The binder covers a surface of inorganic diphosphatase built largely from loops, where a cluster of acidic side chains is joined by arginines, histidines and exposed aromatic rings.

The target sequence is: MKPDLTFFLGQTVRVVVDRPLGSRHPRWPDLVYPVNYGELPGTVGGDGHPIDAYLLGWDRPVREARGVVTAVIVREDDAEDKLVVGRPGAHWTDAEIMKAVSFQEQYFQARAVR

The starting antibody Fv is: VH: QVQLQESGPGLVKPSETLSLTCTVSGFSVRGAIWHWVRQAPGKGLEWLGVIFLGLGAKYNTPFTSRLTISVDTSKNQFSLKLSSVTAADTAVYYCAREKGDIFSHWGQGTLVTVSS VL: EIVLTQSPDFQSVTPKEKVTITCRASQSVGTGVHWYQQKPDQSPKLLIKHVSTLESGIPSRFSGSGSGTDFTLTINSLEAEDAATYYCQQTKGLPITFGQGTKLEIK

The predicted pose of the binder on its target:
Amino acid sequence: MKPDLTFFLGQTVRVVVDRPLGSRHPRWPDLVYPVNYGELPGTVGGDGHPIDAYLLGWDRPVREARGVVTAVIVREDDAEDKLVVGRPGAHWTDAEIMKAVSFQEQYFQARAVR
Amino acid sequence: QVQLQESGPGLVKPSETLSLTCTVSGFSVRGAIWHWVRQAPGKGLEWLGVIFLGLGAKYNTPFTSRLTISVDTSKNQFSLKLSSVTAADTAVYYCAREKGDIFSHWGQGTLVTVSS
Amino acid sequence: EIVLTQSPDFQSVTPKEKVTITCRASQSVGTGVHWYQQKPDQSPKLLIKHVSTLESGIPSRFSGSGSGTDFTLTINSLEAEDAATYYCQQTKGLPITFGQGTKLEIK
């Protein structure tokens, strides 16, 4: 049973980035991260490891950031749901969110939940 | 439950093909990065290769001519085939899931013995 | 290929003592070094990721350090349950490689 991440909606959280915006995957260099991607320290996600999050609204690579959880990416075919963390005061449509995360979420049956 | 489980024959004859399947529960095989690692009895860990369905497979240099890693999305499995085996290929074989450059989940391992 | 050389290969240790295991890479691996524990008849278990980050659920007596080519796993008050083989791993480059292992036994 995977955790219900909707608890985080609207909260300010800290994300520690392990895939900075513009970085390449070490095994497939053509895989470029179009957003900062990281994890919430001290949390436990559906895979037993810290919850991963996409950072939206940052246009440069960062090592960490604080932002507001604006959506959950629910994967109907996977145990590991993700968070979408936005700059405070910024707004995105579901379509904008799904486009921003599609580089990775295209492989899943995923949807944004708010 | 989130699990990886290796399956396949425990005994393979020399010169034949070793075939193993990793059955993935709780994760989609499609969007993750999957590894095979082996460990000869009493020896260390040896990385064999990796696959990401959308981007293909990469293999450790000694195995490039003999090793194939593939994904079966309909069964939520990924597989290893190692051709032309010898006694040197006797090992415990592990499948593993990568997250953030580390192997976050491992199967229990399955011993494959190459013997006539 | 990046070769990882661990030291020592084997160590027999007394509970409560500090244990240090080293891992030397044949070339710089940045922060792409991780440490695993493997007990007999079990699969490896992640202890430390990215040189020094302790994995969730791992006791605080485990720590990692290092940079460049030289890395260390420290167990800062050995418990009996820590008897195992320890491996460093690099993921900076392909092929992914492991150290040869360090076996710890309890006296």

Numbering is sequential along each chain and follows no antibody scheme. Binder residues are marked VH or VL, and unmarked residues belong to the target. All structures and binding outcomes here are computed predictions, and none has been measured. Each candidate is made from the baseline, the best design so far, and compared with it.

## Candidate 1

Q: What follows from VH G26W/F27Y in CDR-H1?

A: The candidate is expected to be a weaker binder, so the start remains the baseline. VH Gly26 forms a backbone hydrogen bond with Ala79, whereas tryptophan rests against Met1. VH Tyr27 keeps phenylalanine's contact with Asp47 and adds Gly46 and Ala79, but VH Ser28 loses its backbone bond to Asp77. The added bulk probably disturbs the pairing of the backbones.

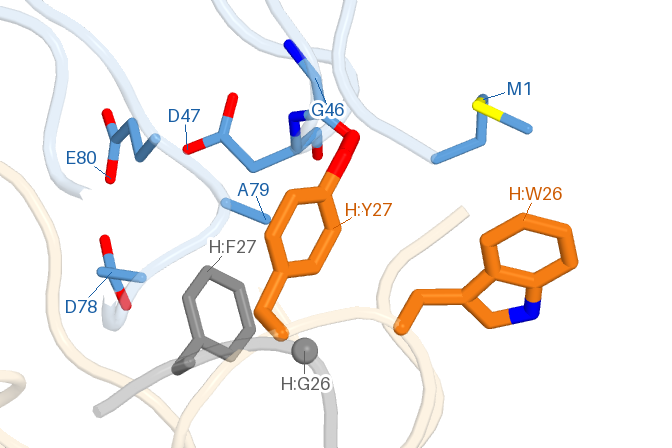
VH G26W/F27Y is shown near Met1, Asp47 and Ala79, with old side chains gray, new ones orange and target residues blue. The close-ups each come from a single predicted structure, whose polar contacts are dashed; the description keeps to bonds found in a majority of the models.

## Candidate 2

Q: How does VH I51N/R97Y fare?

A: A far weaker binder is expected, and both changes are dropped. In CDR-H3, VH Arg97 forms salt bridges with Asp47 and Glu80, while tyrosine only grazes Asp47. In CDR-H2, VH position 51 loses a marginal contact with Trp28. CDR-H1 also loses hydrogen bonds to Asp77, Asp78 and Ala79, though VH Arg30 gains a salt bridge to Asp77. Removing a positive charge from this acidic patch is a likely cause, but neither change is tested alone.

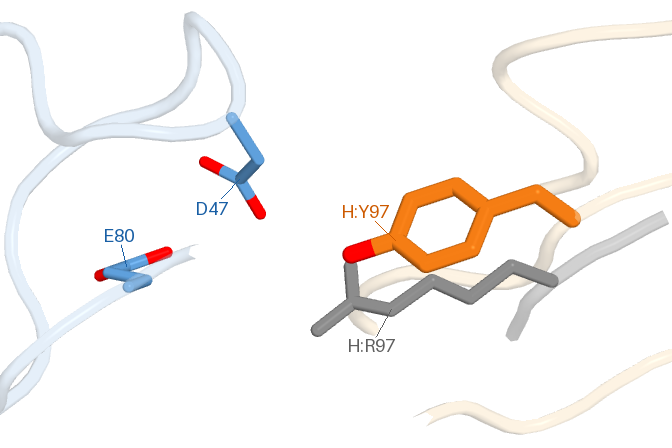
VH R97Y is shown with Asp47 and Glu80.

## Candidate 3

Q: What does VH F52H/G54H do in CDR-H2?

A: This design is expected to be a stronger binder and becomes the baseline. VH His52 lies against Trp28 and Tyr107, as phenylalanine does, and VH His54 meets Tyr107, which glycine hardly reaches. That contact may outweigh the loss of others: VH Arg30 with the Tyr107 backbone, VH Leu55 with Leu31, and VH Lys58 with Trp28. Neither histidine can be credited alone.

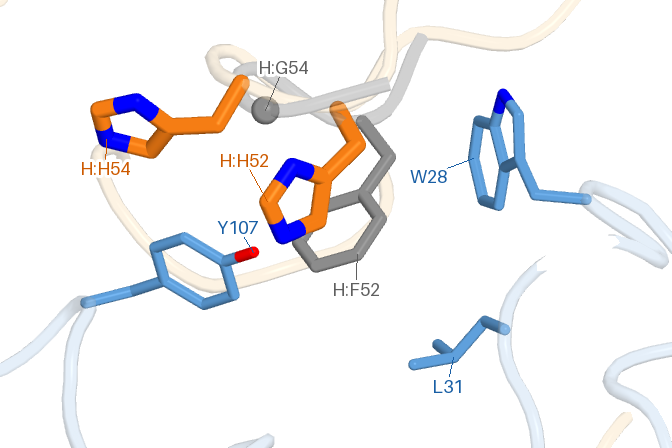
VH F52H/G54H appears beside Trp28, Leu31 and Tyr107.

## Candidate 4

Q: How does VH D101T/VL I96N compare with the baseline?

A: It is expected to be a weaker binder and is set aside. VH Asp101 in CDR-H3 pairs with the charges of Arg19 and Arg27, whereas threonine simply touches Pro26. VL Asn96 in CDR-L3 gains a hydrogen bond to Arg27, but VL Thr91 loses its own. Neutral groups seem a poor substitute for a carboxylate between arginines.

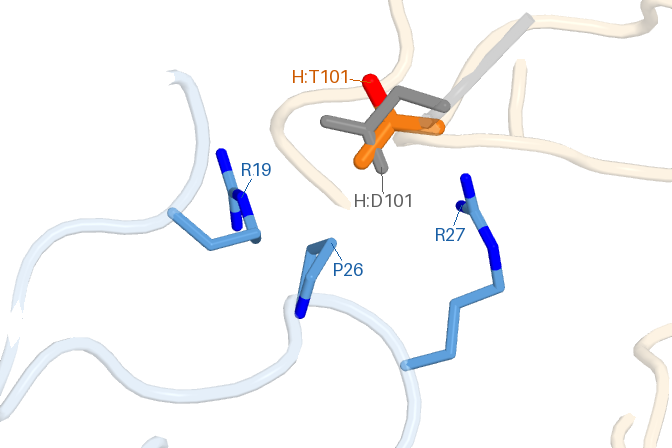
VH D101T is drawn with Arg19, Pro26 and Arg27.

## Candidate 5

Q: What is the effect of VH I33T/I51W?

A: The prediction is a weaker binder, and the baseline stands. VH Ile33 in CDR-H1 reaches His25 and Trp28, but the smaller threonine retains only Trp28. VH Trp51, despite its size, still just brushes Trp28, and the backbone bond from VH Ser28 to Asp77 disappears. Reduced nonpolar cover of the target's rings may contribute.

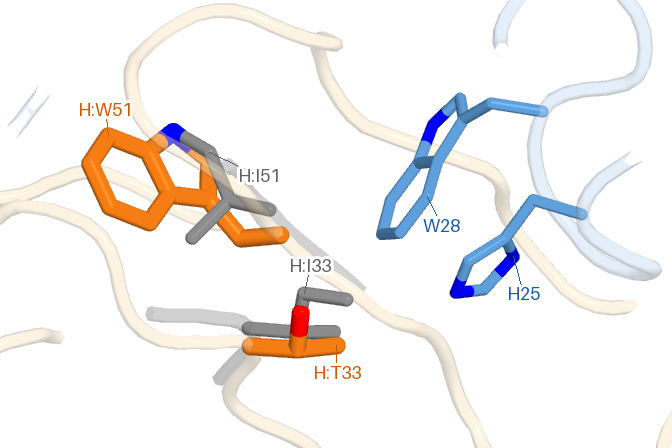
VH I33T/I51W is shown alongside His25 and Trp28.

## Candidate 6

Q: What happens with VH G100T in CDR-H3?

A: A stronger binder is expected, and the change is carried forward. Glycine scarcely meets Asp18, while threonine sits against Asp18 and Arg19. VH Val50 also comes into contact with Arg27. This lone change earns the credit, probably because its side chain fills space that glycine leaves empty.

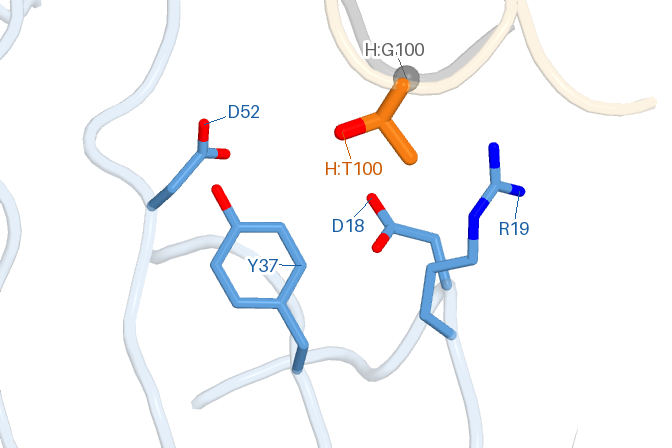
VH G100T appears with Asp18, Arg19, Tyr37 and Asp52.

## Candidate 7

Q: Where does VH F27V/D101W rank?

A: It is expected to be a far weaker binder and is discarded. Tryptophan at VH position 101 leans on Arg19 and Pro26 but cannot make aspartate's salt bridges to Arg19 and Arg27. VH position 27 exchanges Ala79 for Asp47, and VH Lys99 loses contact with His49. Together with candidate 4, this suggests that the aspartate's charge matters, although each candidate carries another change.

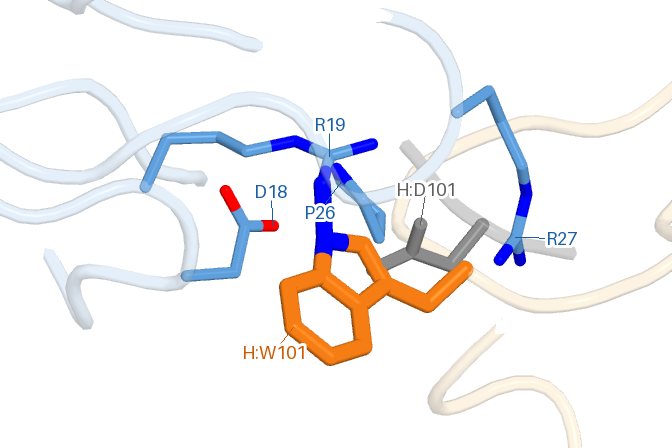
VH D101W is drawn near Asp18, Arg19, Pro26 and Arg27.

## Candidate 8

Q: What comes of VH S104Q/VL I96W?

A: The expected result is a far weaker binder, so neither change stays. VH Gln104 in CDR-H3 preserves serine's contact and backbone hydrogen bond with His49. VL Trp96 presses against Arg27, which isoleucine only skims, while VH Val50 loses Arg27 and Trp28. VH Lys99 leaves His49 and lies near the like-charged Lys82. Crowding is plausible, but the contacts do not clearly explain so large a drop.

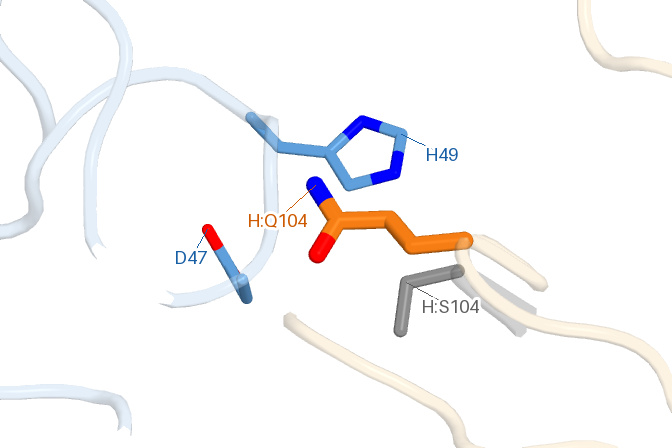
VH S104Q is shown with Asp47 and His49.

## Candidate 9

Q: How does the design respond to VH F27K/S28K?

A: It is expected to be about as strong a binder as the baseline, which is retained. VH Lys27 trades phenylalanine's contact with Ala79 for salt bridges to Asp78 and Glu80, and VH Lys28 touches Asp77 as serine does. However, VH Lys27 also approaches the positive Arg75, and VH Lys99 loses its bridge to Glu80. The gains and costs may cancel.

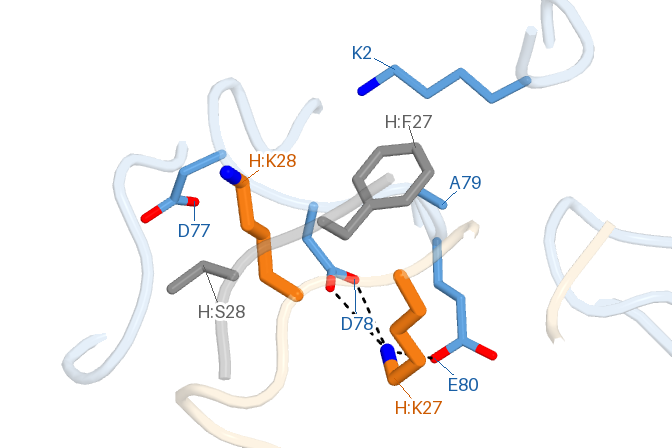
VH F27K/S28K appears beside Asp77, Asp78, Ala79 and Glu80.

## Candidate 10

Q: What is the outcome of VH T100V?

A: A comparable binder is expected, and threonine stays. Valine has a similar branched shape, keeps the contacts with Asp18 and Arg19, and adds Tyr37. Since valine has no hydroxyl, this site appears to depend more on shape than on hydrogen bonding.

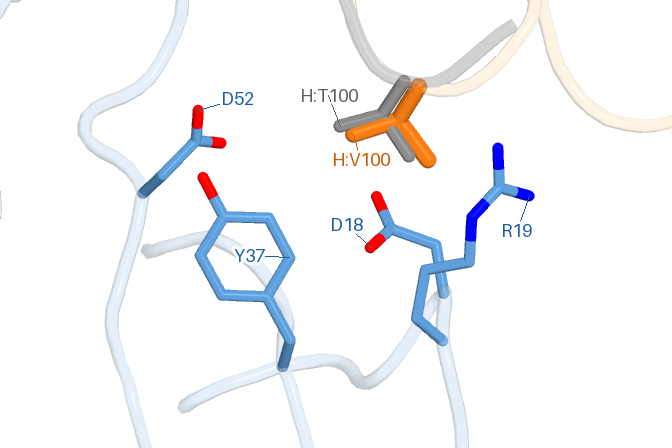
VH T100V is drawn with Asp18, Arg19, Tyr37 and Asp52.

## Candidate 11

Q: How does VH A32N/VL E55I fare?

A: The candidate is expected to be a stronger binder, and both changes enter the baseline. In CDR-H1, VH Ala32 hardly reaches Phe108, whereas asparagine rests on that ring and hydrogen bonds to Asp78. In CDR-L2, VL Glu55 bonds to His49, but isoleucine finds no steady partner. VH Ser104 also loses its hydrogen bond to His49. The asparagine's contacts offer a plausible explanation, though the contributions are not separated.

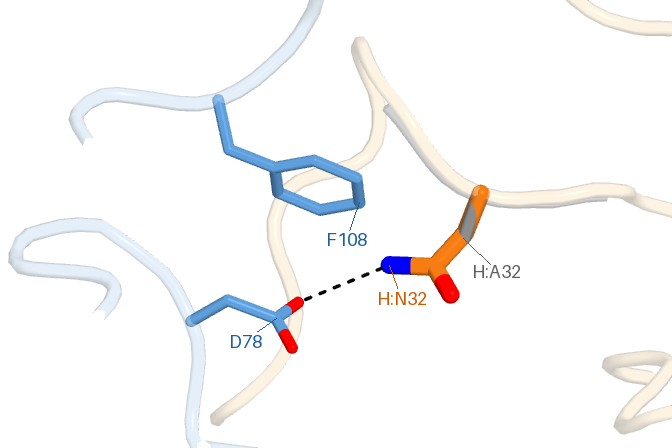
VH A32N is shown next to Asp78 and Phe108.

## Candidate 12

Q: What follows from VH T100I/I102V in CDR-H3?

A: Neither a stronger nor a weaker binder is expected, so the baseline holds. Compared with threonine, VH Ile100 keeps Asp18 and exchanges Arg19 for Tyr37. VH Val102 gives up isoleucine's faint contact with His49, and VH Phe27 loses Ala79. VH position 100 seems to accept several branched side chains.

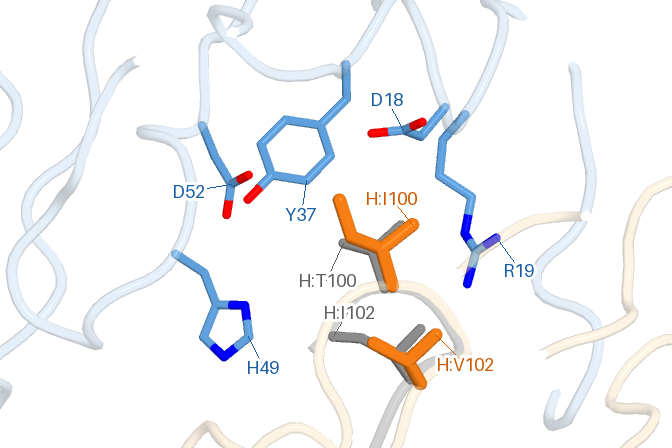
VH T100I/I102V appears with Asp18, Arg19, Tyr37 and His49.

## Candidate 13

Q: What does VH H54N do?

A: Predicted binding is about the same, and histidine is kept. Asparagine lies against Tyr107 just as histidine does. A ring therefore seems unnecessary here, since a flat amide can supply a similar contact.

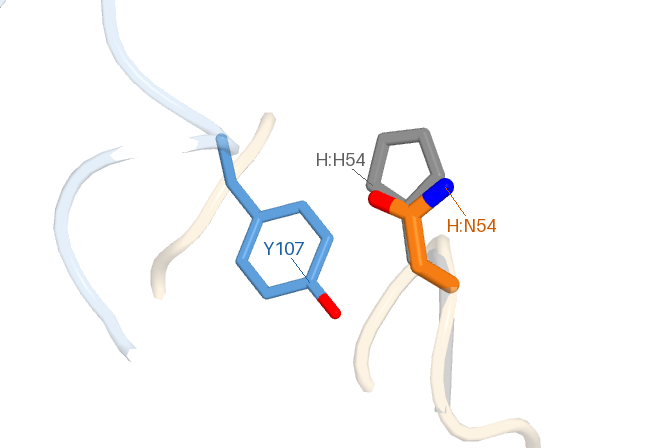
VH H54N is drawn beside Tyr107.

## Candidate 14

Q: Where does VH S28T rank?

A: It is expected to be a binder of similar strength, and serine remains. Threonine preserves the backbone-mediated hydrogen bonds with Asp77 and Asp78 and the contacts with Asp77 and Phe108, while also nestling against Asp78. Its extra methyl group apparently adds little to an interaction built on the backbone.

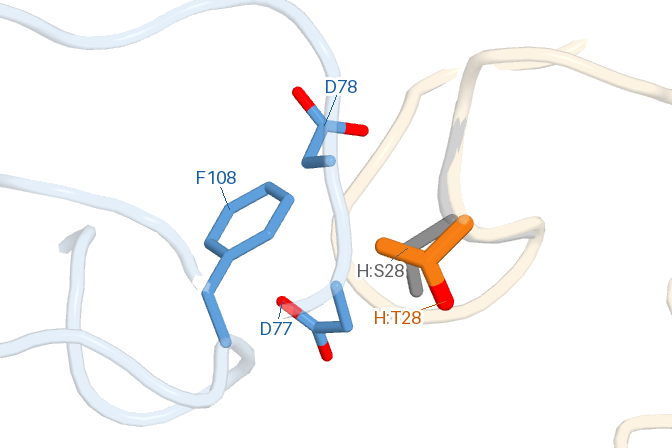
VH S28T is shown with Asp77, Asp78 and Phe108.

## Candidate 15

Q: What is the effect of VH K99H/VL K49R?

A: A weaker binder is expected, and the pair is not adopted. VH Lys99 in CDR-H3 forms salt bridges with Asp47, Asp52 and Glu80 and bonds to the Pro50 backbone. Histidine, shorter and mostly neutral, replaces these with hydrogen bonds to Asp52 and Glu80. Nearby, VH Thr100 loses Arg19 and VH Ser104 loses His49. In the framework, VL Arg49 keeps lysine's bridge to Glu39, so the lost VH charge is the likelier cause.

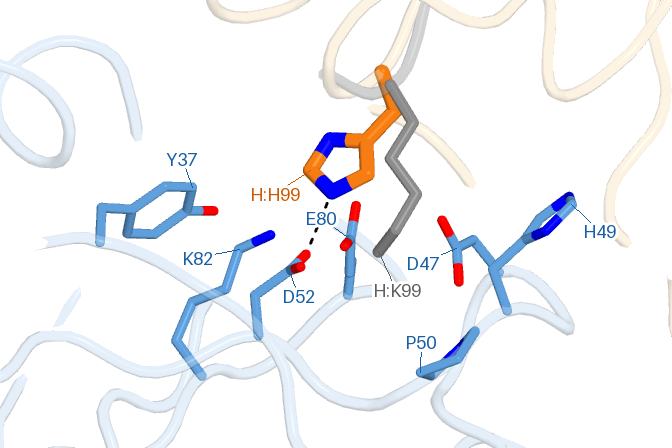
VH K99H appears among Asp47, Pro50, Asp52, Glu80 and Lys82.

## What the target favors

The best design overall is candidate 11, which carries VH A32N/F52H/G54H/G100T and VL E55I. It is expected to be a far stronger binder than the start, and its interface is predicted with confidence.

Its sequence is: VH: QVQLQESGPGLVKPSETLSLTCTVSGFSVRGNIWHWVRQAPGKGLEWLGVIHLHLGAKYNTPFTSRLTISVDTSKNQFSLKLSSVTAADTAVYYCAREKTDIFSHWGQGTLVTVSS VL: EIVLTQSPDFQSVTPKEKVTITCRASQSVGTGVHWYQQKPDQSPKLLIKHVSTLISGIPSRFSGSGSGTDFTLTINSLEAEDAATYYCQQTKGLPITFGQGTKLEIK

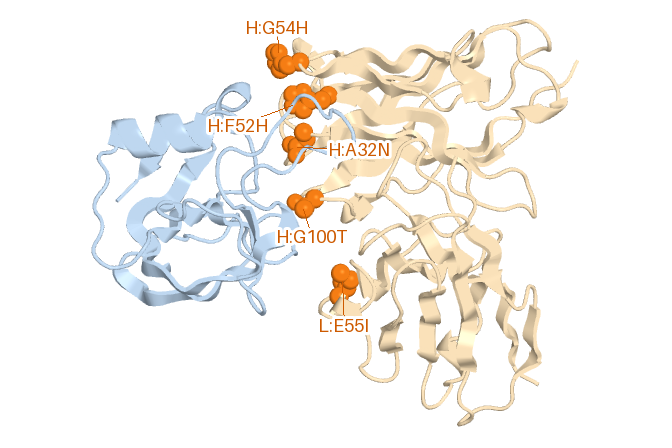
The whole final complex is shown with the target pale blue, the binder pale orange and side chains that differ from the start as orange spheres.

The predictions favor a CDR-H3 that matches the target's charges. Long, positive VH Arg97 and VH Lys99 face the cluster of Asp47, Asp52 and Glu80. Negative VH Glu98 pairs with Arg27, and VH Asp101 with Arg19 and Arg27. Outside that loop, a positive residue at VL position 49 meets Glu39.

Around these charges, the models favor moderate side chains that fit closely: threonine or a similarly branched residue at VH position 100, and histidine or asparagine at VH position 54 against Tyr107. VH Ile33, VH His52 and VH Leu55 cover Trp28, and VH Asn32 meets Asp78 and Phe108. VH Gly26, with serine or threonine at VH position 28, maintains backbone pairing along Asp77 to Ala79.

The predictions disfavor designs that remove the charge at VH position 97, 99 or 101, shrink VH Ile33, or put tryptophan at VH position 26 or VL position 96. These cautions all come from paired changes, so the cost at any single position remains an inference.